The surface that the binder covered on YodB, an HTH-type transcriptional regulator from Alphaproteobacteria, was formed by several helices and their neighboring loops, and it mixed nonpolar patches with charged side chains. The binder was a helical miniprotein of 69 residues. All structures here were computed, so every effect on binding is a prediction and not a measurement.

Target sequence: MKRKNCCPIAQALGVLGDKWSLIVLRDVIFGKKRHFNDLLASPEKISTNILSNRLKTLQQESLLCCSVDLENRRSKIYTPTEKAQDLVPVLVELYKWGEKYNDRADTAENPLQE

Starting binder: SRAESIRIVRRRMRRLERKMRAIDPRLAEEMIAAGEPEEKAVLARAKTEAMKYYFQMYIFAKNILEYLQ

Modelled complex:
Amino acid sequence: MKRKNCCPIAQALGVLGDKWSLIVLRDVIFGKKRHFNDLLASPEKISTNILSNRLKTLQQESLLCCSVDLENRRSKIYTPTEKAQDLVPVLVELYKWGEKYNDRADTAENPLQE
Amino acid sequence: SRAESIRIVRRRMRRLERKMRAIDPRLAEEMIAAGEPEEKAVLARAKTEAMKYYFQMYIFAKNILEYLQ
Repeated sequence: MKRKNCCPIAQALGVLGDKWSLIVLRDVIFGKKRHFNDLLASPEKISTNILSNRLKTLQQESLLCCSVDLENRRSKIYTPTEKAQDLVPVLVELYKWGEKYNDRADTAENPLQE
Repeated sequence: SRAESIRIVRRRMRRLERKMRAIDPRLAEEMIAAGEPEEKAVLARAKTEAMKYYFQMYIFAKNILEYLQ
């Protein structure tokens, strides 16, 4: 259902409001990942079912294009669209915010202490 | 500002380099020197999950830095 006068932030969250959509976009844009198996190897350990669903959603929202890998025709290549590239400043601000408030203890960067 | 953003990213990159060097200094130098075409192959040579994690974080930071510059 389309909402008139809906806040643009709320509209964006309709597309981006789960953890995995932005993580997949980060991996495609800044991780330069293009193939399903590369994306499945994310540091956050996304499941196959979730990844498959998010790739479908991101394609439906025109954030990713999907094409056949000419070197391996059983495989698909996912590339970011111009619409997705417009989200790069958002990803950068999220990165900076996360670094600032995940402070100098850096416990998230020390997996051996888990 | 853009300059502040660059400083934040560079500081994180230095921290990640130290963590990688603490695990495997020879591979860390290869990882730091790797260009984009080599990154997948070099990542596959990591022998620990921690090393794989740090290098992936390093790749994100490096590409964010390139965007900022």

At the outset, the binder's first helix lay against target Y95, K96 and E99. Its third helix formed salt bridges with target K32 and D38, and its fourth ran from target P43 past F30 to V88 and V92. Each candidate was made from the best design so far and compared with it.

The first candidate, Y53W in the binder's fourth helix, scored level with the start. Tyrosine had rested on target P43, and the larger indole also reached P111. Aromatic rings pair well with proline, but the added contact brought no evident gain, and tyrosine stayed.

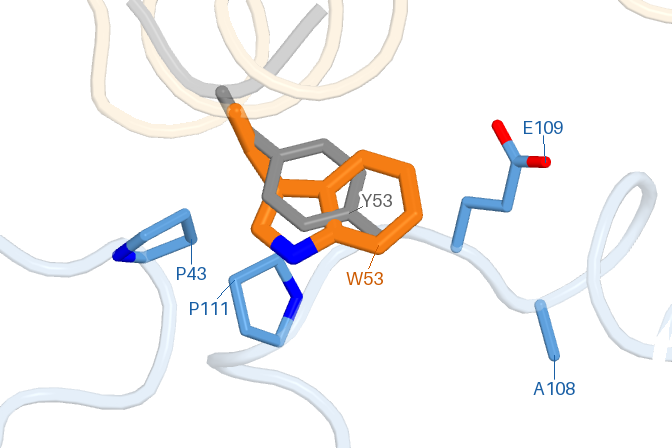
Y53W near target P43 and P111, with the old side chain in gray, the new one in orange and target residues in blue. In every panel, a dashed line is a polar contact in that particular model; the discussion ignores those that don't recur across predictions.

F60Y, in the same helix, was predicted to boost binding. Phenylalanine had sat against target R26, D27, F30 and G31. Tyrosine kept those contacts, reached P43 and formed hydrogen bonds with R26 and D27. Its hydroxyl probably suited the charged edge of this site while the ring preserved the packing. This became the best design so far.

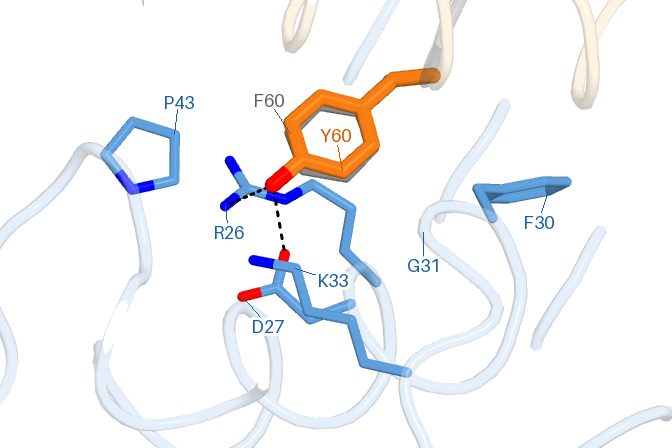
F60Y among target R26, D27, F30, G31 and P43.

Together, E4Q, V9L and E36D scored below that design and were discarded. In the first helix, binder position 4 had no lasting contact in either form, while L9 pressed against target Y95, which valine had only grazed. In the third helix, the shorter D36 lost glutamate's faint contact with target K32. No single replacement could be blamed.

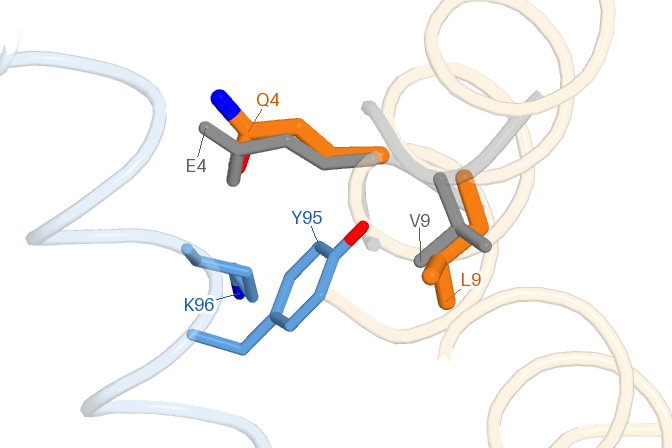
V9L and E4Q near target Y95 and K96.

The first-helix pair K19L and I23L left predicted binding essentially unchanged. Neither original residue had engaged the target steadily. L19 merely brushed target D106 and T107, and L23 stayed out of contact, so neither was kept.

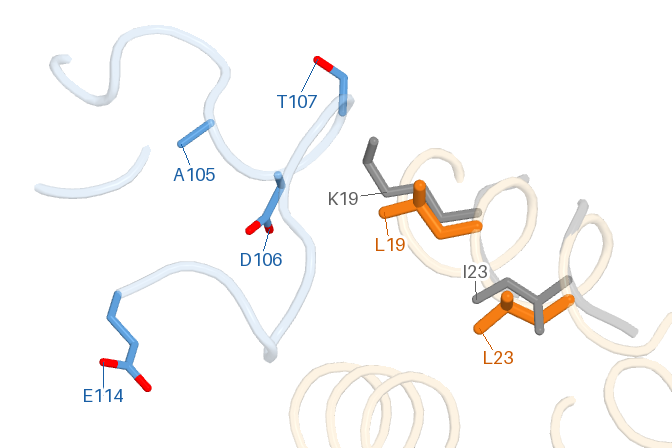
K19L and I23L near target A105, D106 and T107.

A candidate combining Y53W with Y60D also scored about even with the best design so far. The binder shifted on the target, and W53 lay against P43 and the stretch from A108 to P111. D60 traded tyrosine's packing and hydrogen bonds for a salt bridge with target R26, at the price of sitting near the like charges of D27 and E44. Binder E4 gained a salt bridge with target K96, while binder N63 lost its hydrogen bond to the F30 backbone. Gains and losses may have cancelled, and the pair was set aside.

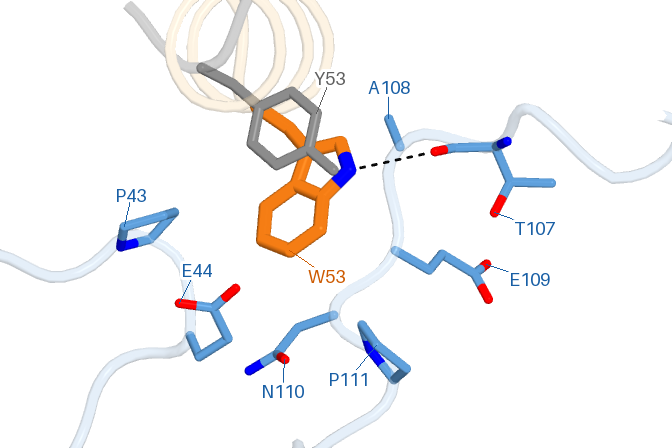
Y53W beside target P43 and the stretch from T107 to P111.

K19R, I64M and Y67W together scored above the best design so far. In the fourth helix, M64 retained isoleucine's contacts with target F30 and Y95 and added V92, while W67 retained tyrosine's contacts with V88 and V92 and added P89. R19 only skimmed target T107 to E109, and the salt bridge from binder E4 to target K96 appeared again. A flexible methionine and a broad indole plausibly covered the nonpolar patch more fully, although their separate shares were unknown. All three replacements were carried forward.

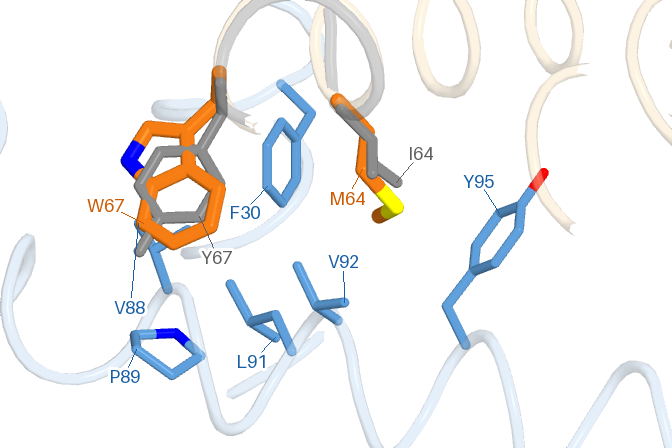
Y67W and I64M against target F30, V88, P89, V92 and Y95.

R12E, in the first helix, was predicted to diminish binding and was rejected. Arginine had lain against target Y95, hydrogen-bonded to it and formed a salt bridge with E99. Glutamate kept only the packing and put a negative charge beside E99, a likely source of repulsion. Binder R11 picked up a salt bridge to E99, but the one from E4 to target K96 was lost.

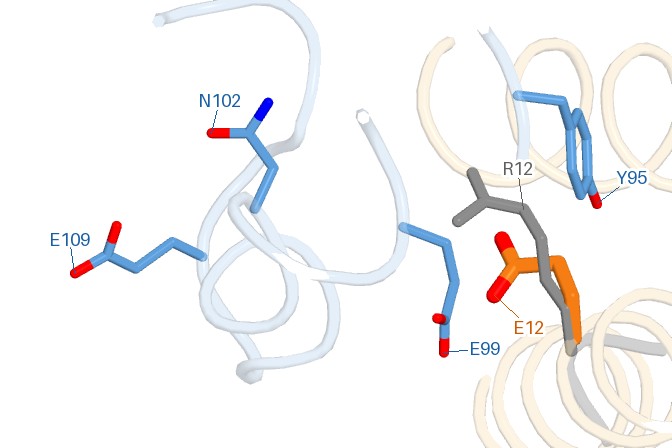
R12E near target Y95, E99 and E109.

With R12I and Y60L, the candidate scored much the same as the best design so far. I12 rested against target Y95 and E99 without arginine's polar bonds. L60 touched R26 and F30 but gave up tyrosine's hydrogen bonds and wider contacts. The contacts did not explain why so much could be lost at no apparent cost. The result suggested that the harm from E12 owed more to its charge than to the absence of arginine. R12 and Y60 were retained.

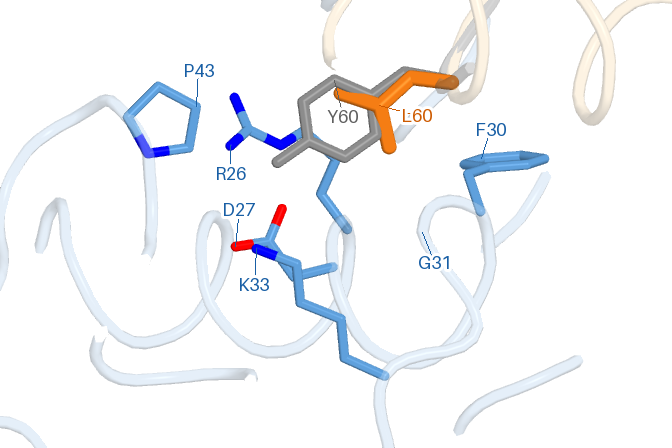
Y60L beside target R26, D27, F30 and P43.

M64G scored far below the best design so far. Methionine had spanned target F30, V92 and Y95, whereas glycine was left with only a glancing contact with F30. Removing the side chain probably opened a gap in the nonpolar interface, and glycine also tends to destabilize helices. Methionine stayed.

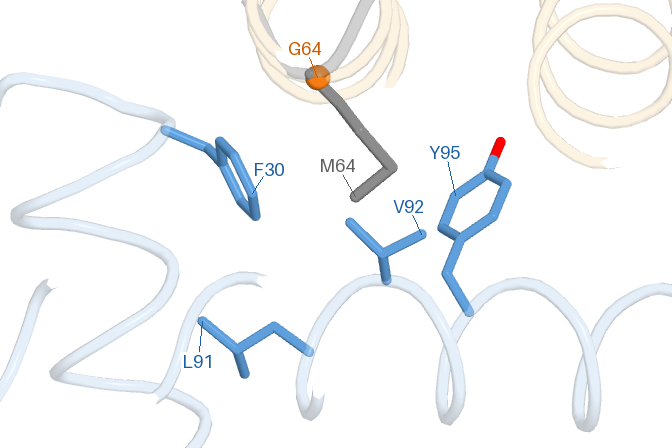
M64G facing target F30, V92 and Y95.

Y53H made no appreciable difference to predicted binding and was not adopted. The smaller histidine ring scarcely reached target P43, on which tyrosine had rested. Since tryptophan alone had also been neutral, ring size at this position seemed to matter little by itself.

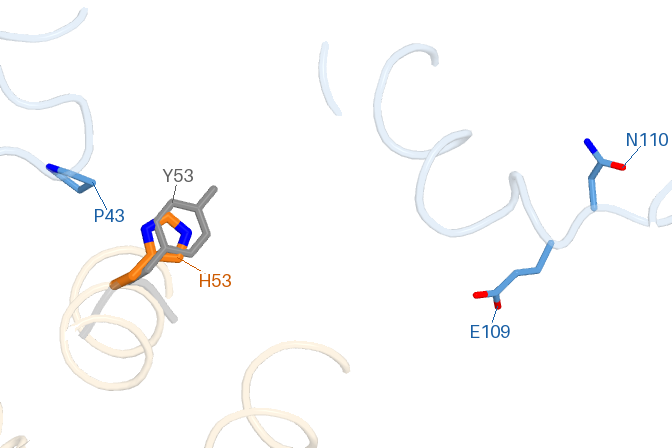
Y53H near target P43, E109 and N110.

For Q56R, in the fourth helix, the prediction was diminished binding. Glutamine had fitted against target P43, but arginine made only marginal contact. Binder Y60 also lost touch with P43, although Y53 gained target L112. The longer, positive side chain may have been awkward in a spot close to target K33, and glutamine was kept.

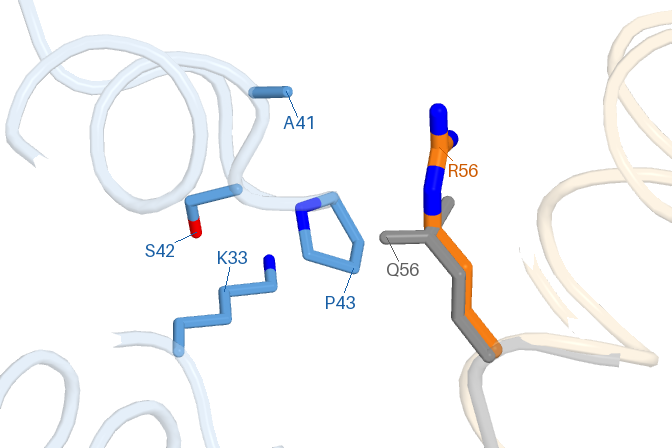
Q56R near target K33, A41, S42 and P43.

Y53W paired with M57H was predicted to boost binding. W53 now lay against target E109 instead of P43, while H57 took over methionine's contact with P43. Nearby, binder Q56 gained a hydrogen bond to the backbone of target A41. A compact ring at position 57 may have let this part of the helix settle more closely against the target loop. Y53W alone had been neutral in an earlier design, but M57H was never tested alone, so the gain belonged to the pair, and both were carried forward.

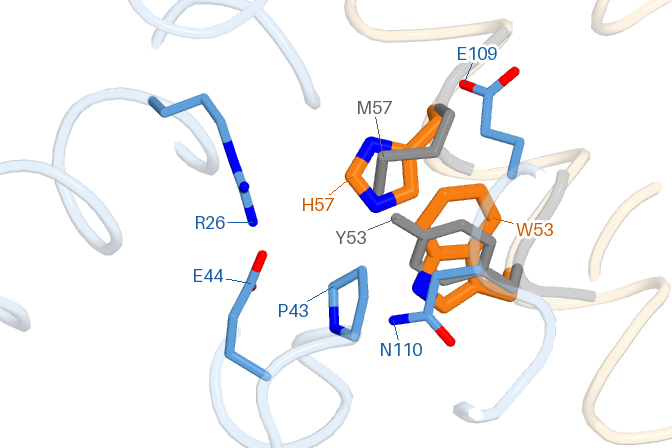
Y53W and M57H near target P43, E44 and E109.

The combination of R15Y, R19A and E36S scored below this new best design and was dropped. In the first helix, Y15 lost the salt bridges that arginine had made with target E99 and E109, and A19 lost a faint contact with T107 to E109. S36 stayed against target K32 and hydrogen-bonded to it. Removing positive charge opposite an acidic surface was a plausible cause, though it was not isolated.

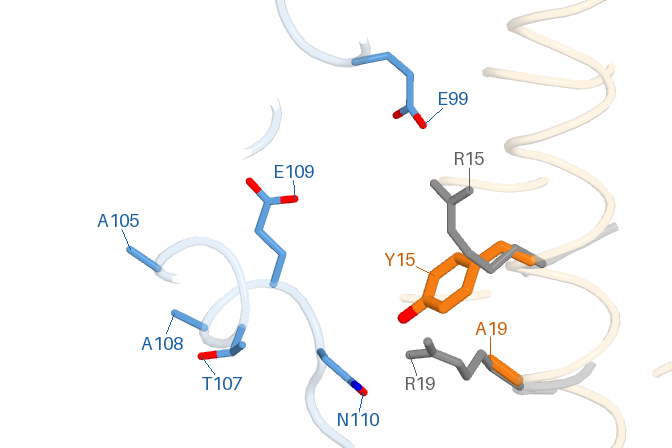
R15Y and R19A near target E99, T107, A108 and E109.

I59F, in the fourth helix, scored neither above nor below the best design so far. Isoleucine had lightly touched target F30 and G31, and phenylalanine lay more firmly against G31 and K32. The hydrogen bond from binder Q56 to the target A41 backbone disappeared, perhaps offsetting that gain. Isoleucine remained.

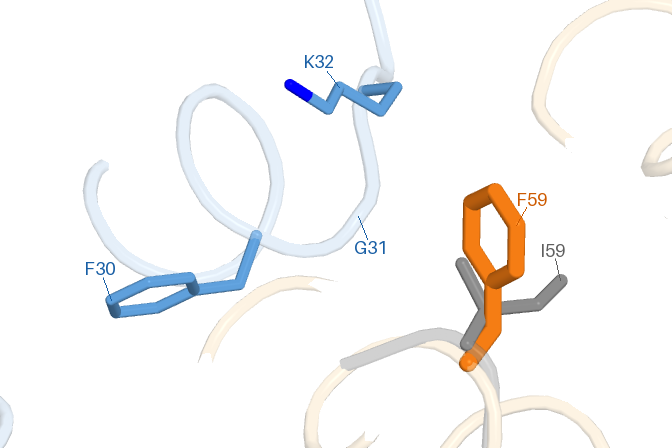
I59F beside target F30, G31 and K32.

Predicted binding also held steady with E49W, farther back along that helix. Glutamate had just reached target L112, whereas tryptophan leaned on K45, and binder Y60 gained a hydrogen bond to target K33. These extra contacts brought no evident benefit, and the replacement was left out.

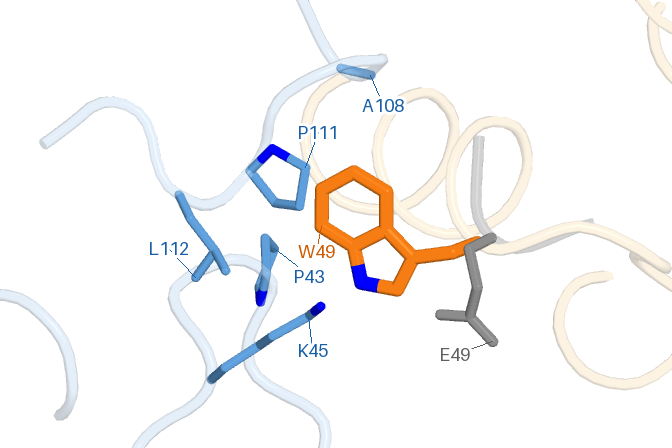
E49W near target K45, P111 and L112.

I59H together with N63M was predicted to diminish binding sharply. H59 skirted target F30 and G31 much as isoleucine had. M63 still touched F30 but lost asparagine's contact with K32 and its hydrogen bond to the F30 backbone, which methionine cannot replace. That loss was a plausible cause, although the shifted Y53W and Y60D candidate had tolerated it, and the histidine may have contributed. Neither replacement was kept.

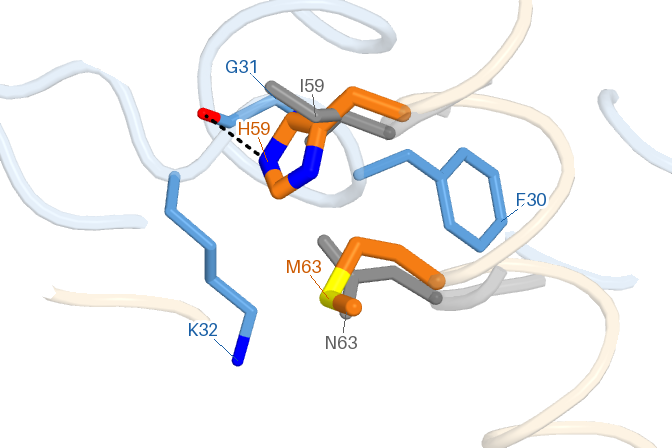
N63M and I59H beside target F30, G31 and K32.

A candidate carrying A50G, H57R and A61V, all in the fourth helix, fell far below the best design so far and was rejected. G50 lost a slight contact with target L112, R57 still met P43, and V61 grazed Y95 as alanine had. The larger changes lay elsewhere: binder Q56 lost its hydrogen bonds to target K33 and the A41 backbone, and binder R12 lost its hydrogen bond to Y95. Glycine and valine both favor helices less than alanine does, and arginine brought positive charge near target R26, so any of the three could have disturbed the fit.

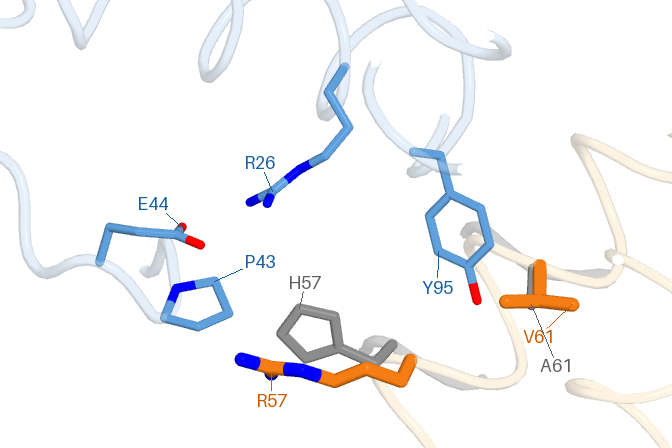
H57R and A61V near target R26, P43, E44 and Y95.

E36I, in the third helix, scored below the best design so far. Glutamate had lain against target K32, while isoleucine hardly reached it. A branched, nonpolar side chain was probably a poor partner for this lysine. The earlier aspartate and serine variants had also scored lower, though both came with other replacements. Glutamate was retained.

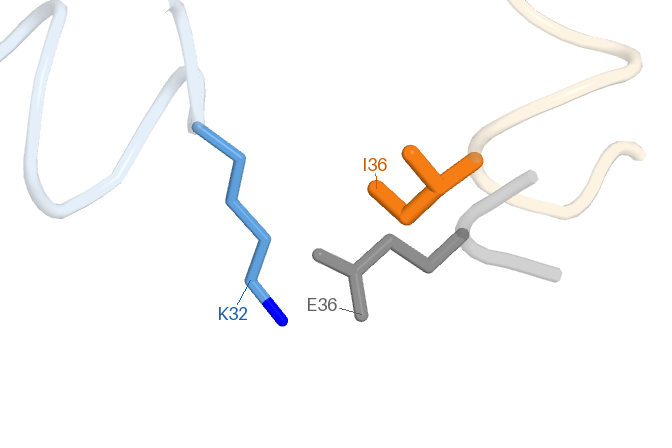
E36I beside target K32.

The best design overall was therefore the one completed by Y53W and M57H, which also carried F60Y, K19R, I64M and Y67W. It scored far above the start, and its interface was predicted with confidence.

Final binder: SRAESIRIVRRRMRRLERRMRAIDPRLAEEMIAAGEPEEKAVLARAKTEAMKWYFQHYIYAKNMLEWLQ

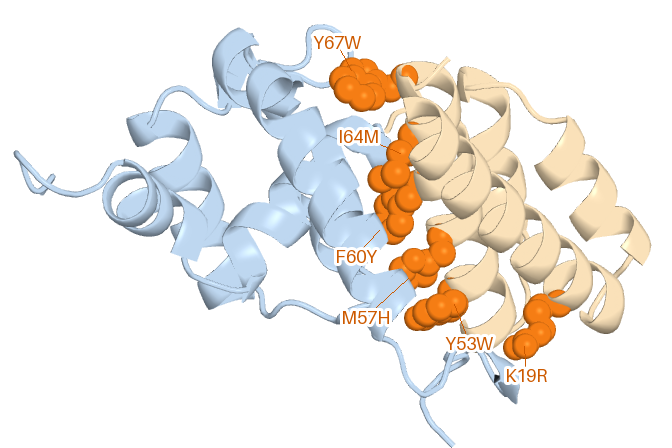
The whole final complex, with the target in pale blue, the binder in pale orange and side chains that differ from the start as orange spheres.

On this target, the predictions favored a binder whose fourth helix laid large, mainly nonpolar side chains, M64 and W67, across target F30, V88, P89, V92 and Y95. Where that patch met target R26 and D27, tyrosine at binder position 60 was preferred to phenylalanine, although other residues were tolerated in combination. The best design met the backbone of target A41 and F30 with the neutral amides of Q56 and N63, set H57 against P43, and placed its partner W53 against E109. Around the edges, it faced target E99 and E109 with R12 and R15, target K32 with E36, and target D38 with K40.

The predictions argued against glycine at binder position 64, negative charge at 12, arginine at 56 and isoleucine at 36. They also gave reason for caution about the combinations that removed R15, N63 or H57. Extra aromatic bulk at positions 49, 53 or 59 added contacts but did not, by itself, improve predicted binding.